# Editing a nanobody against the Shigella alpha-fimbriae chaperone protein

The target was the alpha-fimbriae chaperone protein from Shigella.

Target sequence: MQLTVSLIWGIVVSVPPQQPIAKLEVNAAQKLVNAGNQRLKILTIAYCKNNSKENCKIQTVNKNIFPGQERNLESISGYDKIVVKYNNWITKDNGEFELAVH

Starting nanobody, numbered sequentially along the chain: QVQLVESGGGLVQAGGSLRLSCAASGSVSNIYLMGWYRQAPGKQREVVATSEDDGSTYYADSVKGRFTISRDNDKNTVDLQMNNLKPEDTADYYCRANLIDRRGNPLEYWGQGTQVTVSS

Here is the predicted structure of the unmutated complex.
């Protein structure tokens, strides 16, 4: 998280803080992209059919994905979505994203 | 299941040092993060320092330069060396460990805590 504050004539003039944004996307090349501004650790990726979280193929990843970084997915043939479980480097909270794949 | 055992807490005068230690035991595998958190009376629990399995470390701003986290992945232990202690460091200190089980579920474990009291 970055916050910039400037003082002018006794009035704090802040540049709007970059809001913490944890965001993952699947791009047109079918790669996982960190589209936010937070460092994340990708824990697992579940490859799932038919908008169901049951009977998914689980990939253990355990690797960082930095803002703007792309990471290859395993073969997505036959899957409709992925569920990416992650840990946020700053907040230390776990989270997940459900993302469509082609 | 995983058990976390903390040690090293106690009473110390301001400016002093303590070393906390935490060992994980039980069905341990693939612990990707170990760390120390603290909670002072009436406050929310806050991160103090973490160590990931790749060697990355994180420190809260309030402890940078005074505290050092170290981790032994073979023994599944994490230590916190606390130097130049201040009264505001007084809190219950908790060990945390996170892992991914064989089914791909992220799991989180906490110790029961060890009290650190820093007198002026």
């Amino acid at each position: 998280m970055q916050l910039t504050v400037s003082l002018i004539w006794g009035i704090v003039v802040s540049v709007p803080p970059q809001q913490p944004i944890a965001k993952l996307e699947v791009n047109a090349a079918q790669k996982l992209v960190n589209a936010g501004n937070q460092r994340l650790k990708i824990l697992t990726i579940a490859y799932c059919k038919n908008n169901s979280k049951e009977n998914c193929k689980i990939q253990t990843v355990n690797k960082n994905i930095f803002p703007g970084q792309e990471r290859n997915l395993e073969s997505i043939s036959g899957y409709d979505k992925i569920v990416v479980k992650y840990n946020n480097w700053i907040t230390k909270d776990n989270g997940e994203f459900e993302l469509a794949v082609h | 299941q995983v058990q976390l055992v903390e040690s090293g807490g106690g009473l110390v005068q301001a400016g002093g040092s303590l070393r906390l230690s935490c060992a994980a035991s039980g069905s341990v595998s693939n612990i990707y993060l170990m760390g120390w958190y603290r909670q002072a009376p009436g406050k929310q629990r806050e991160v103090v320092a973490t160590s990931e399995d790749d060697g990355s470390t994180y420190y809260a701003d309030s402890v940078k330069g005074r505290f050092t986290i170290s981790r032994d992945n073979d023994k599944n232990t994490v230590d916190l060396q606390m130097n130049n202690l201040k009264p505001e460091d007084t809190a219950d200190y908790y060990c945390r460990a996170n892992l991914i089980d064989r089914r791909g579920n992220p799991l989180e474990y906490w110790g029961q805590g060890t009290q650190v009291t820093v007198s002026s």

All structures and binding outcomes were computed, and none came from measurement.

## The middle of CDR3

The first candidate carried Arg103Ser/Asn105Thr. In the starting binder, which served as the baseline, Arg103 grazed target Ile58 and Asn105 grazed target Lys85. The pair was predicted to be harmless but no improvement, and it was not kept. Ser103 still brushed target Ile58, while Thr105 had no lasting partner, suggesting that both side chains were peripheral.

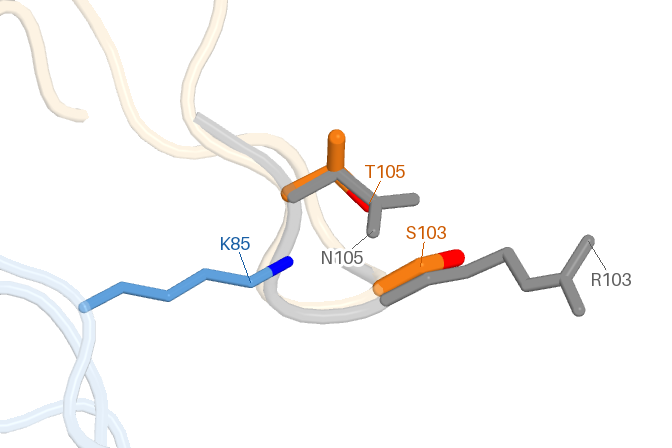
Arg103Ser/Asn105Thr near target Lys85, with old side chains in gray, new ones in orange and target residues in blue. The close-ups each come from a single predicted structure, whose polar contacts are dashed; the text counts only contacts that most of the models share.

## CDR2 and its flanks

Tyr58Leu replaced a binder ring that lay against target Trp89, Ile90 and Lys92. This candidate outperformed the baseline in silico by a wide margin and took its place. Leu58 touched the same residues, but contacts shifted elsewhere. Binder Leu33 now met target Lys92, binder Asp54 formed a salt bridge with target Arg39, and binder Glu52 formed one with target Lys92 while losing its packing against target Lys41. The smaller hydrophobic side chain may have let its neighbors settle more favorably against these basic residues.

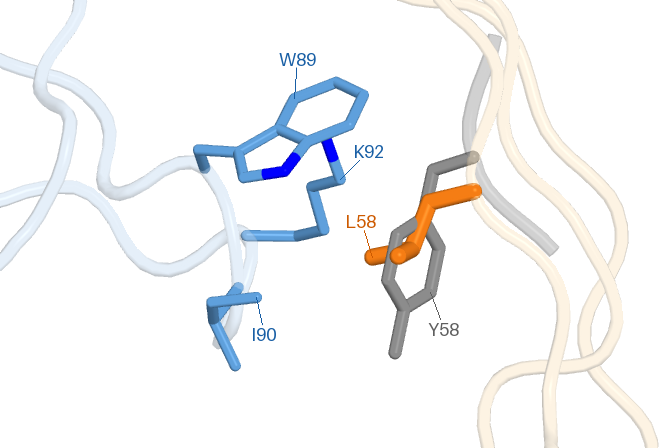
Tyr58Leu beside target Trp89, Ile90 and Lys92.

Next came Thr50Ile/Ser56Thr. Binder Thr50 rested against target Lys92, while binder Ser56 hydrogen-bonded to target Arg39 and touched target Trp89. The edits were predicted to weaken binding greatly and were dropped. The binder could no longer be placed reliably. Added bulk at either site, or loss of the Thr50 hydroxyl, might have been responsible.

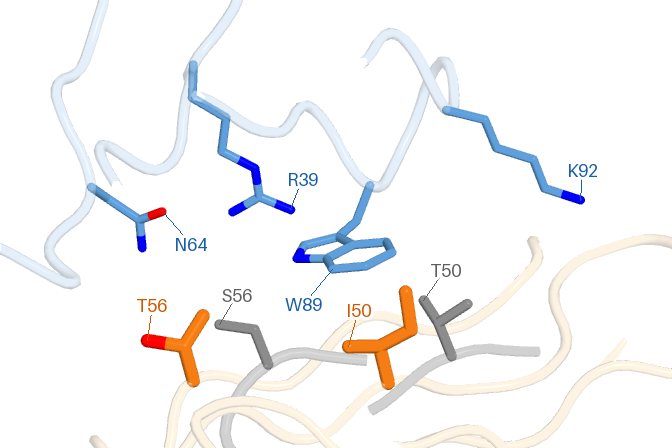
Thr50Ile/Ser56Thr with target Arg39, Asn64, Trp89 and Lys92.

Asp53Gly/Asn98Val altered binder Asp53, which made a salt bridge with target Lys41 and a hydrogen bond with target Asn62, and CDR3 residue Asn98, which skimmed target Asn94. The candidate underperformed severely in silico, so the baseline stood. No dependable arrangement of the complex emerged. Glycine removed a carboxylate and may have loosened the loop, although the valine could also have contributed.

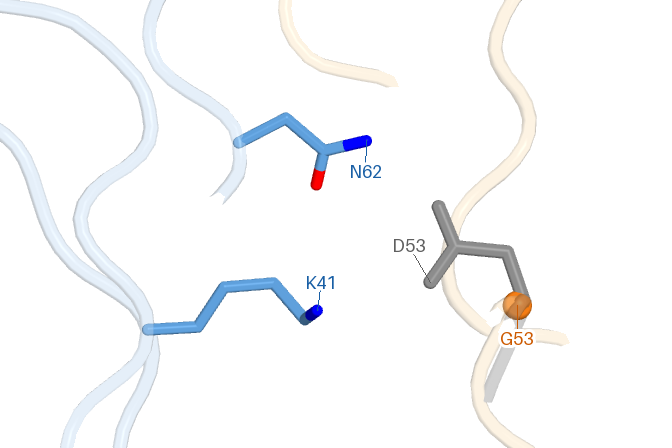
Asp53Gly overlaid on the earlier design's pose, with target Lys41 and Asn62.

Asp53Met changed only that aspartate, the partner of target Lys41 and Asn62. It was predicted to be very harmful and was discarded. The binder's position was again uncertain. Methionine, like glycine, lacks a charged, hydrogen-bonding carboxylate, so both results suggested that this polar patch favored aspartate.

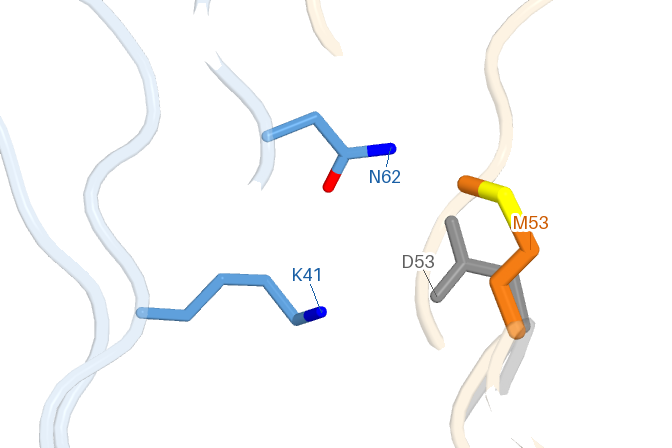
Asp53Met overlaid on the earlier design's pose, with target Lys41 and Asn62.

## CDR1 and the target strands

Tyr32Thr removed a binder ring that contacted target Lys41, Leu43 and Asn87, along with a hydrogen bond to target Asn94. Predicted binding fell sharply, and the tyrosine stayed. The candidate had no trustworthy placement. Threonine retained a hydroxyl but was probably too short to cover the surface that the ring had spanned.

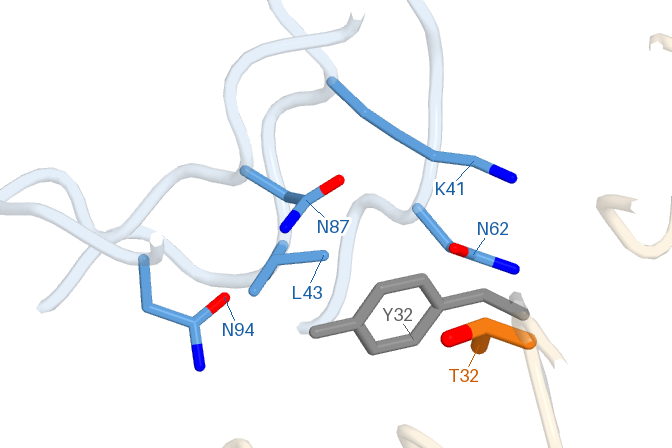
Tyr32Thr among target Lys41, Leu43, Asn62, Asn87 and Asn94.

## CDR2 together with CDR3

In Glu52Asp/Pro106Val, the outgoing glutamate had formed salt bridges with target Lys41 and Lys92 and leaned on target Trp89, and the proline had touched target Leu43 and Lys85. The pair was predicted to strengthen binding and entered the baseline. Asp52 kept target Lys41 and Trp89 but paired with target Arg39 in place of Lys92, while Val106 kept only target Leu43. The shorter acid may have fitted the basic patch better, or valine may have suited the loop, but neither edit was tested alone.

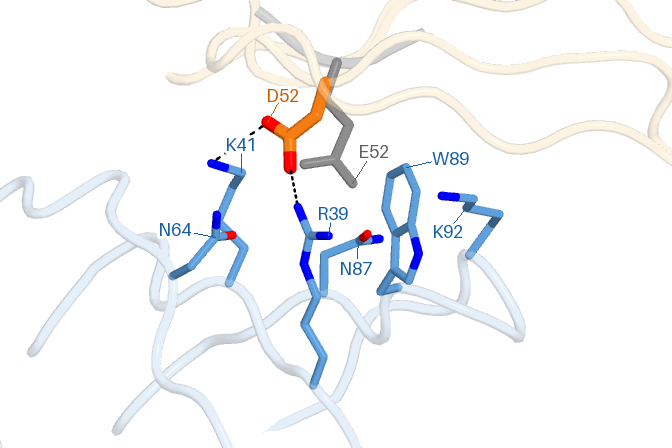
Glu52Asp with target Arg39, Lys41, Trp89 and Lys92 among its neighbors.

The following candidate was Asp54Ser/Gly104Tyr. Binder Asp54 had a salt bridge to target Arg39 and a hydrogen bond to target Asn64, and binder Gly104 lightly touched target Thr44, Ile58 and Thr60. In silico it fell far below the baseline and was set aside. The binder docked differently, with Ser54 lacking a regular partner and Tyr104 just reaching target Gln18 and Asn37. Loss of the charge, or a large ring where only glycine had sat, could have displaced it.

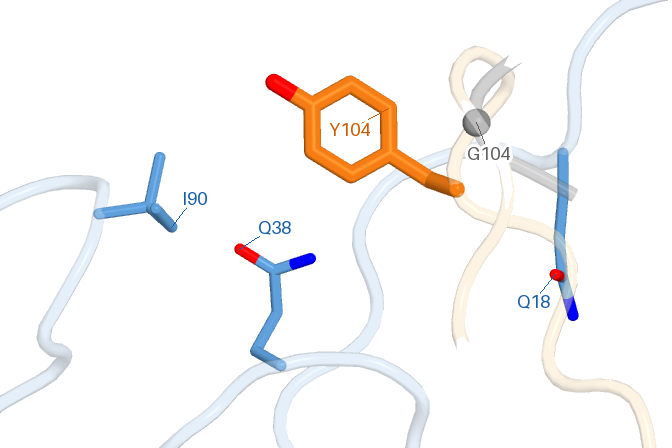
Gly104Tyr with the old binder overlaid on the new pose, showing target Gln18, Gln38 and Ile90.

Glu108Asp shortened a CDR3 side chain that had no persistent contact with the target. The edit was predicted to be harmful and was not retained. Asp108 likewise had no partner, although binder Leu33 lost its contact with target Lys92. The local contacts did not explain the result.

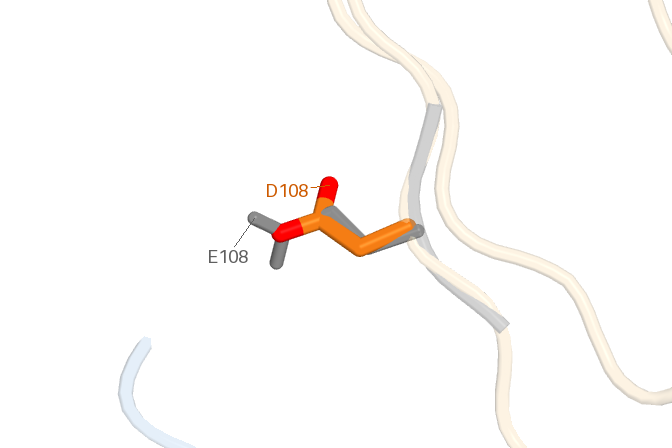
Glu108Asp, with no target residue near enough to be drawn.

Thr50Trp/Val106His replaced binder Thr50, which now both touched and hydrogen-bonded to target Lys92, and binder Val106, which sat against target Leu43. A large loss of binding was predicted, leaving the baseline unchanged. The complex could not be modelled with confidence. Either ring might have crowded a site previously filled by a compact side chain.

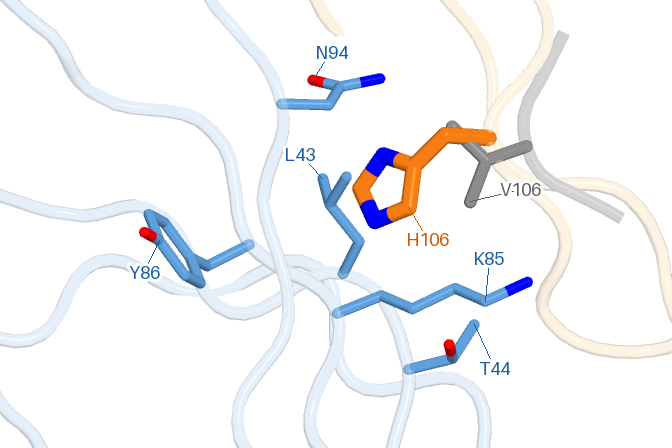
Val106His overlaid on the earlier design's pose, with target Leu43, Thr44, Lys85, Tyr86 and Asn94.

## The surfaces around target Leu43 and Trp89

Leu58Thr/Val106Thr put hydroxyl groups at two binder sites, where leucine had contacted target Trp89, Ile90 and Lys92 and valine had contacted target Leu43. The candidate underperformed in silico and was not carried forward. Thr106 still met target Leu43, but Thr58 reached only target Trp89. Reduced hydrophobic coverage at position 58 was a plausible cause, though added polarity at 106 could not be excluded.

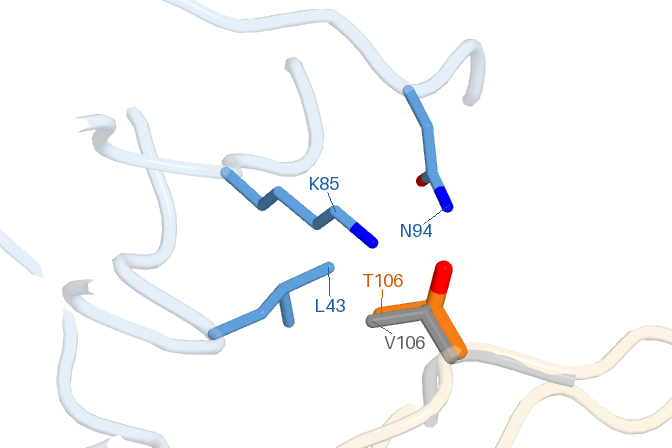
Val106Thr beside target Leu43, Lys85 and Asn94.

Tyr32Ser exchanged the binder tyrosine that lay across target Lys41, Leu43 and Asn87 and hydrogen-bonded to target Asn94. It was predicted to weaken binding greatly and was rejected. Serine made only glancing contact with target Lys41, Leu43 and Asn62. Binder Asp52 gained packing against target Lys41 and binder Asn98 a hydrogen bond to target Asn94, while binder Leu33 parted from target Lys92. As with threonine, a small polar side chain apparently could not replace the ring.

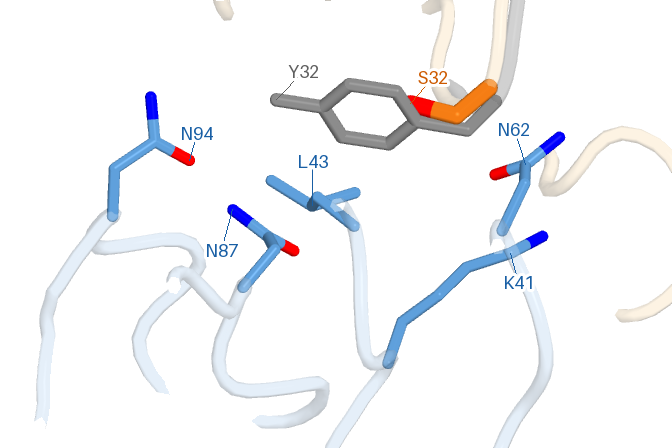
Tyr32Ser among target Lys41, Leu43, Asn62, Asn87 and Asn94.

Leu58Tyr restored the binder's original residue where leucine touched target Trp89, Ile90 and Lys92. The reversion was predicted to be harmful, so leucine remained. Tyrosine reached the same partners, but binder Leu33 lost the contact with target Lys92 that had appeared with Tyr58Leu. This supported the inference that size at position 58 affected how nearby residues fitted.

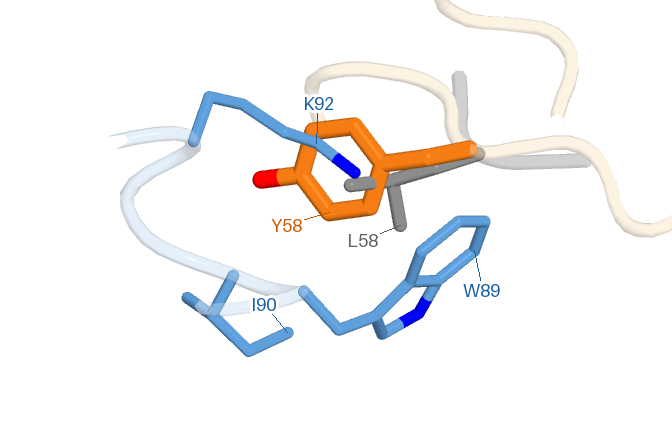
Leu58Tyr beside target Trp89, Ile90 and Lys92.

## Around target Lys41 and Lys92

Asp52Gln/Arg96Gln neutralized two binder charges. Asp52 had salt bridges to target Arg39 and Lys41 and rested on target Trp89, while Arg96 hydrogen-bonded to the backbone of target Lys92. The candidate underperformed heavily in silico and was abandoned. It yielded no reliable binding geometry. Glutamine cannot form salt bridges, which offered one explanation, but the loss of arginine may also have mattered.

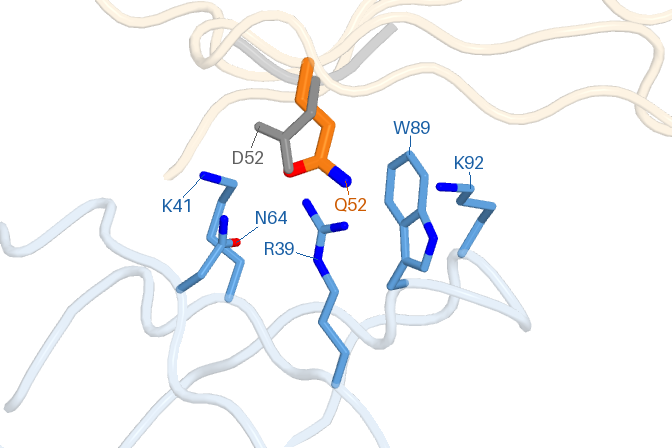
Asp52Gln overlaid on the earlier design's pose, with target Arg39, Lys41, Asn64, Trp89 and Lys92.

Val28Thr/Leu33Arg edited CDR1, where Val28 had no consistent target partner and Leu33 lay against target Lys92. The pair was predicted to be helpful, and this candidate became the baseline. Thr28 remained unengaged, whereas Arg33 hydrogen-bonded to target Asn87 and lay against target Trp89, despite the nearby positive charge of target Lys92. Binder Tyr32 lost its contacts with target Asn87 and Asn94, and binder Asp52 lost its salt bridge to target Arg39. The arginine's new interactions may have outweighed these costs, although its effect was not separated from that of Thr28.

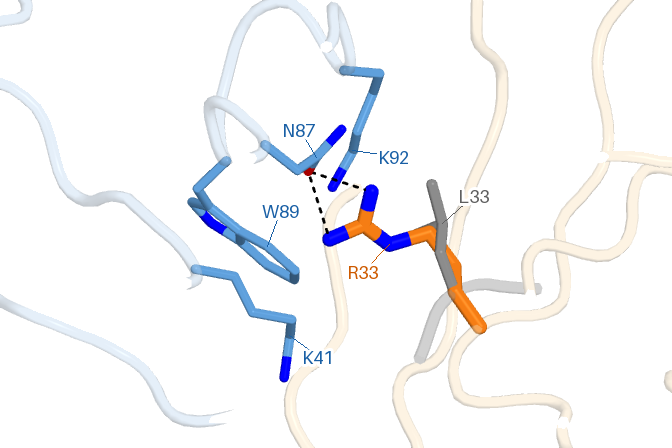
Leu33Arg with target Lys41, Asn87, Trp89 and Lys92.

Tyr32Ala/Asp53Glu trimmed the binder ring that still covered target Lys41 and Leu43, and lengthened the acid that hydrogen-bonded to target Asn62. Binding was predicted to be far weaker, and the baseline was retained. No convincing placement was found. The result agreed with the earlier sensitivity of both positions, but could not show whether glutamate alone would have been tolerated.

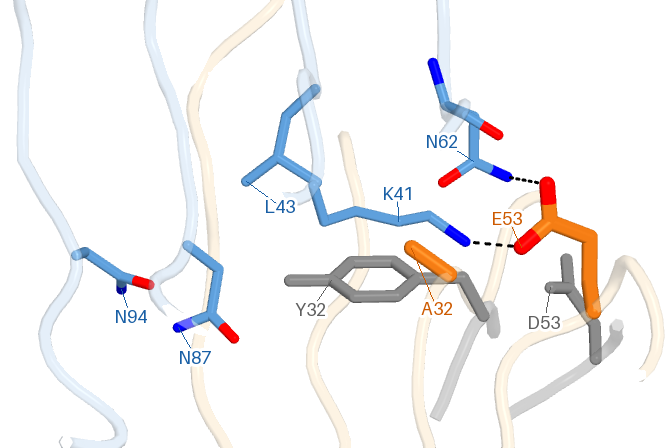
Tyr32Ala/Asp53Glu with target Lys41, Leu43, Asn62, Asn87 and Asn94.

## The whole interface

The best design carried Val28Thr/Leu33Arg/Glu52Asp/Tyr58Leu/Pro106Val. It far outperformed the starting nanobody in silico, and its interface was predicted with confidence.

Final sequence: QVQLVESGGGLVQAGGSLRLSCAASGSTSNIYRMGWYRQAPGKQREVVATSDDDGSTLYADSVKGRFTISRDNDKNTVDLQMNNLKPEDTADYYCRANLIDRRGNVLEYWGQGTQVTVSS

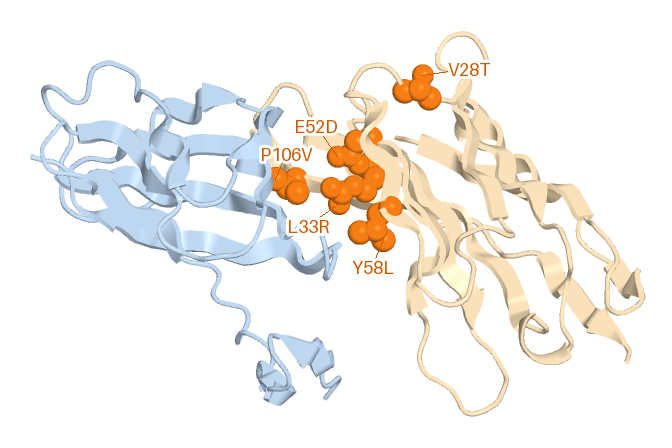
The final complex, with the target in pale blue, the binder in pale orange and side chains that differ from the start as orange spheres.

The predictions favored short acidic side chains in CDR2, facing the target's basic and amide groups. Binder Asp52 paired with target Lys41, Asp53 with target Asn62, and Asp54 with target Arg39 and Asn64. Small hydroxyl-bearing residues flanked them, with binder Thr50 hydrogen-bonding to target Lys92 and Ser56 to target Arg39.

They also favored covering the target's hydrophobic surfaces. Target Leu43 was met by the binder's aromatic Tyr32 and aliphatic Ile100 and Val106. Around target Trp89 and Ile90, leucine at binder position 58 was preferred to tyrosine, and binder Arg33, introduced alongside Thr28, added contact with target Trp89 and Asn87.

The clearest changes to avoid were shrinking binder Tyr32, replacing Asp53 with an uncharged residue and returning tyrosine to position 58. Shortening Glu108 was also disfavored, for no evident reason. On the less direct evidence of paired edits, the predictions argued against neutralizing binder positions 52 or 54, putting threonine at 58, or introducing rings at 50 or 104 or histidine at 106.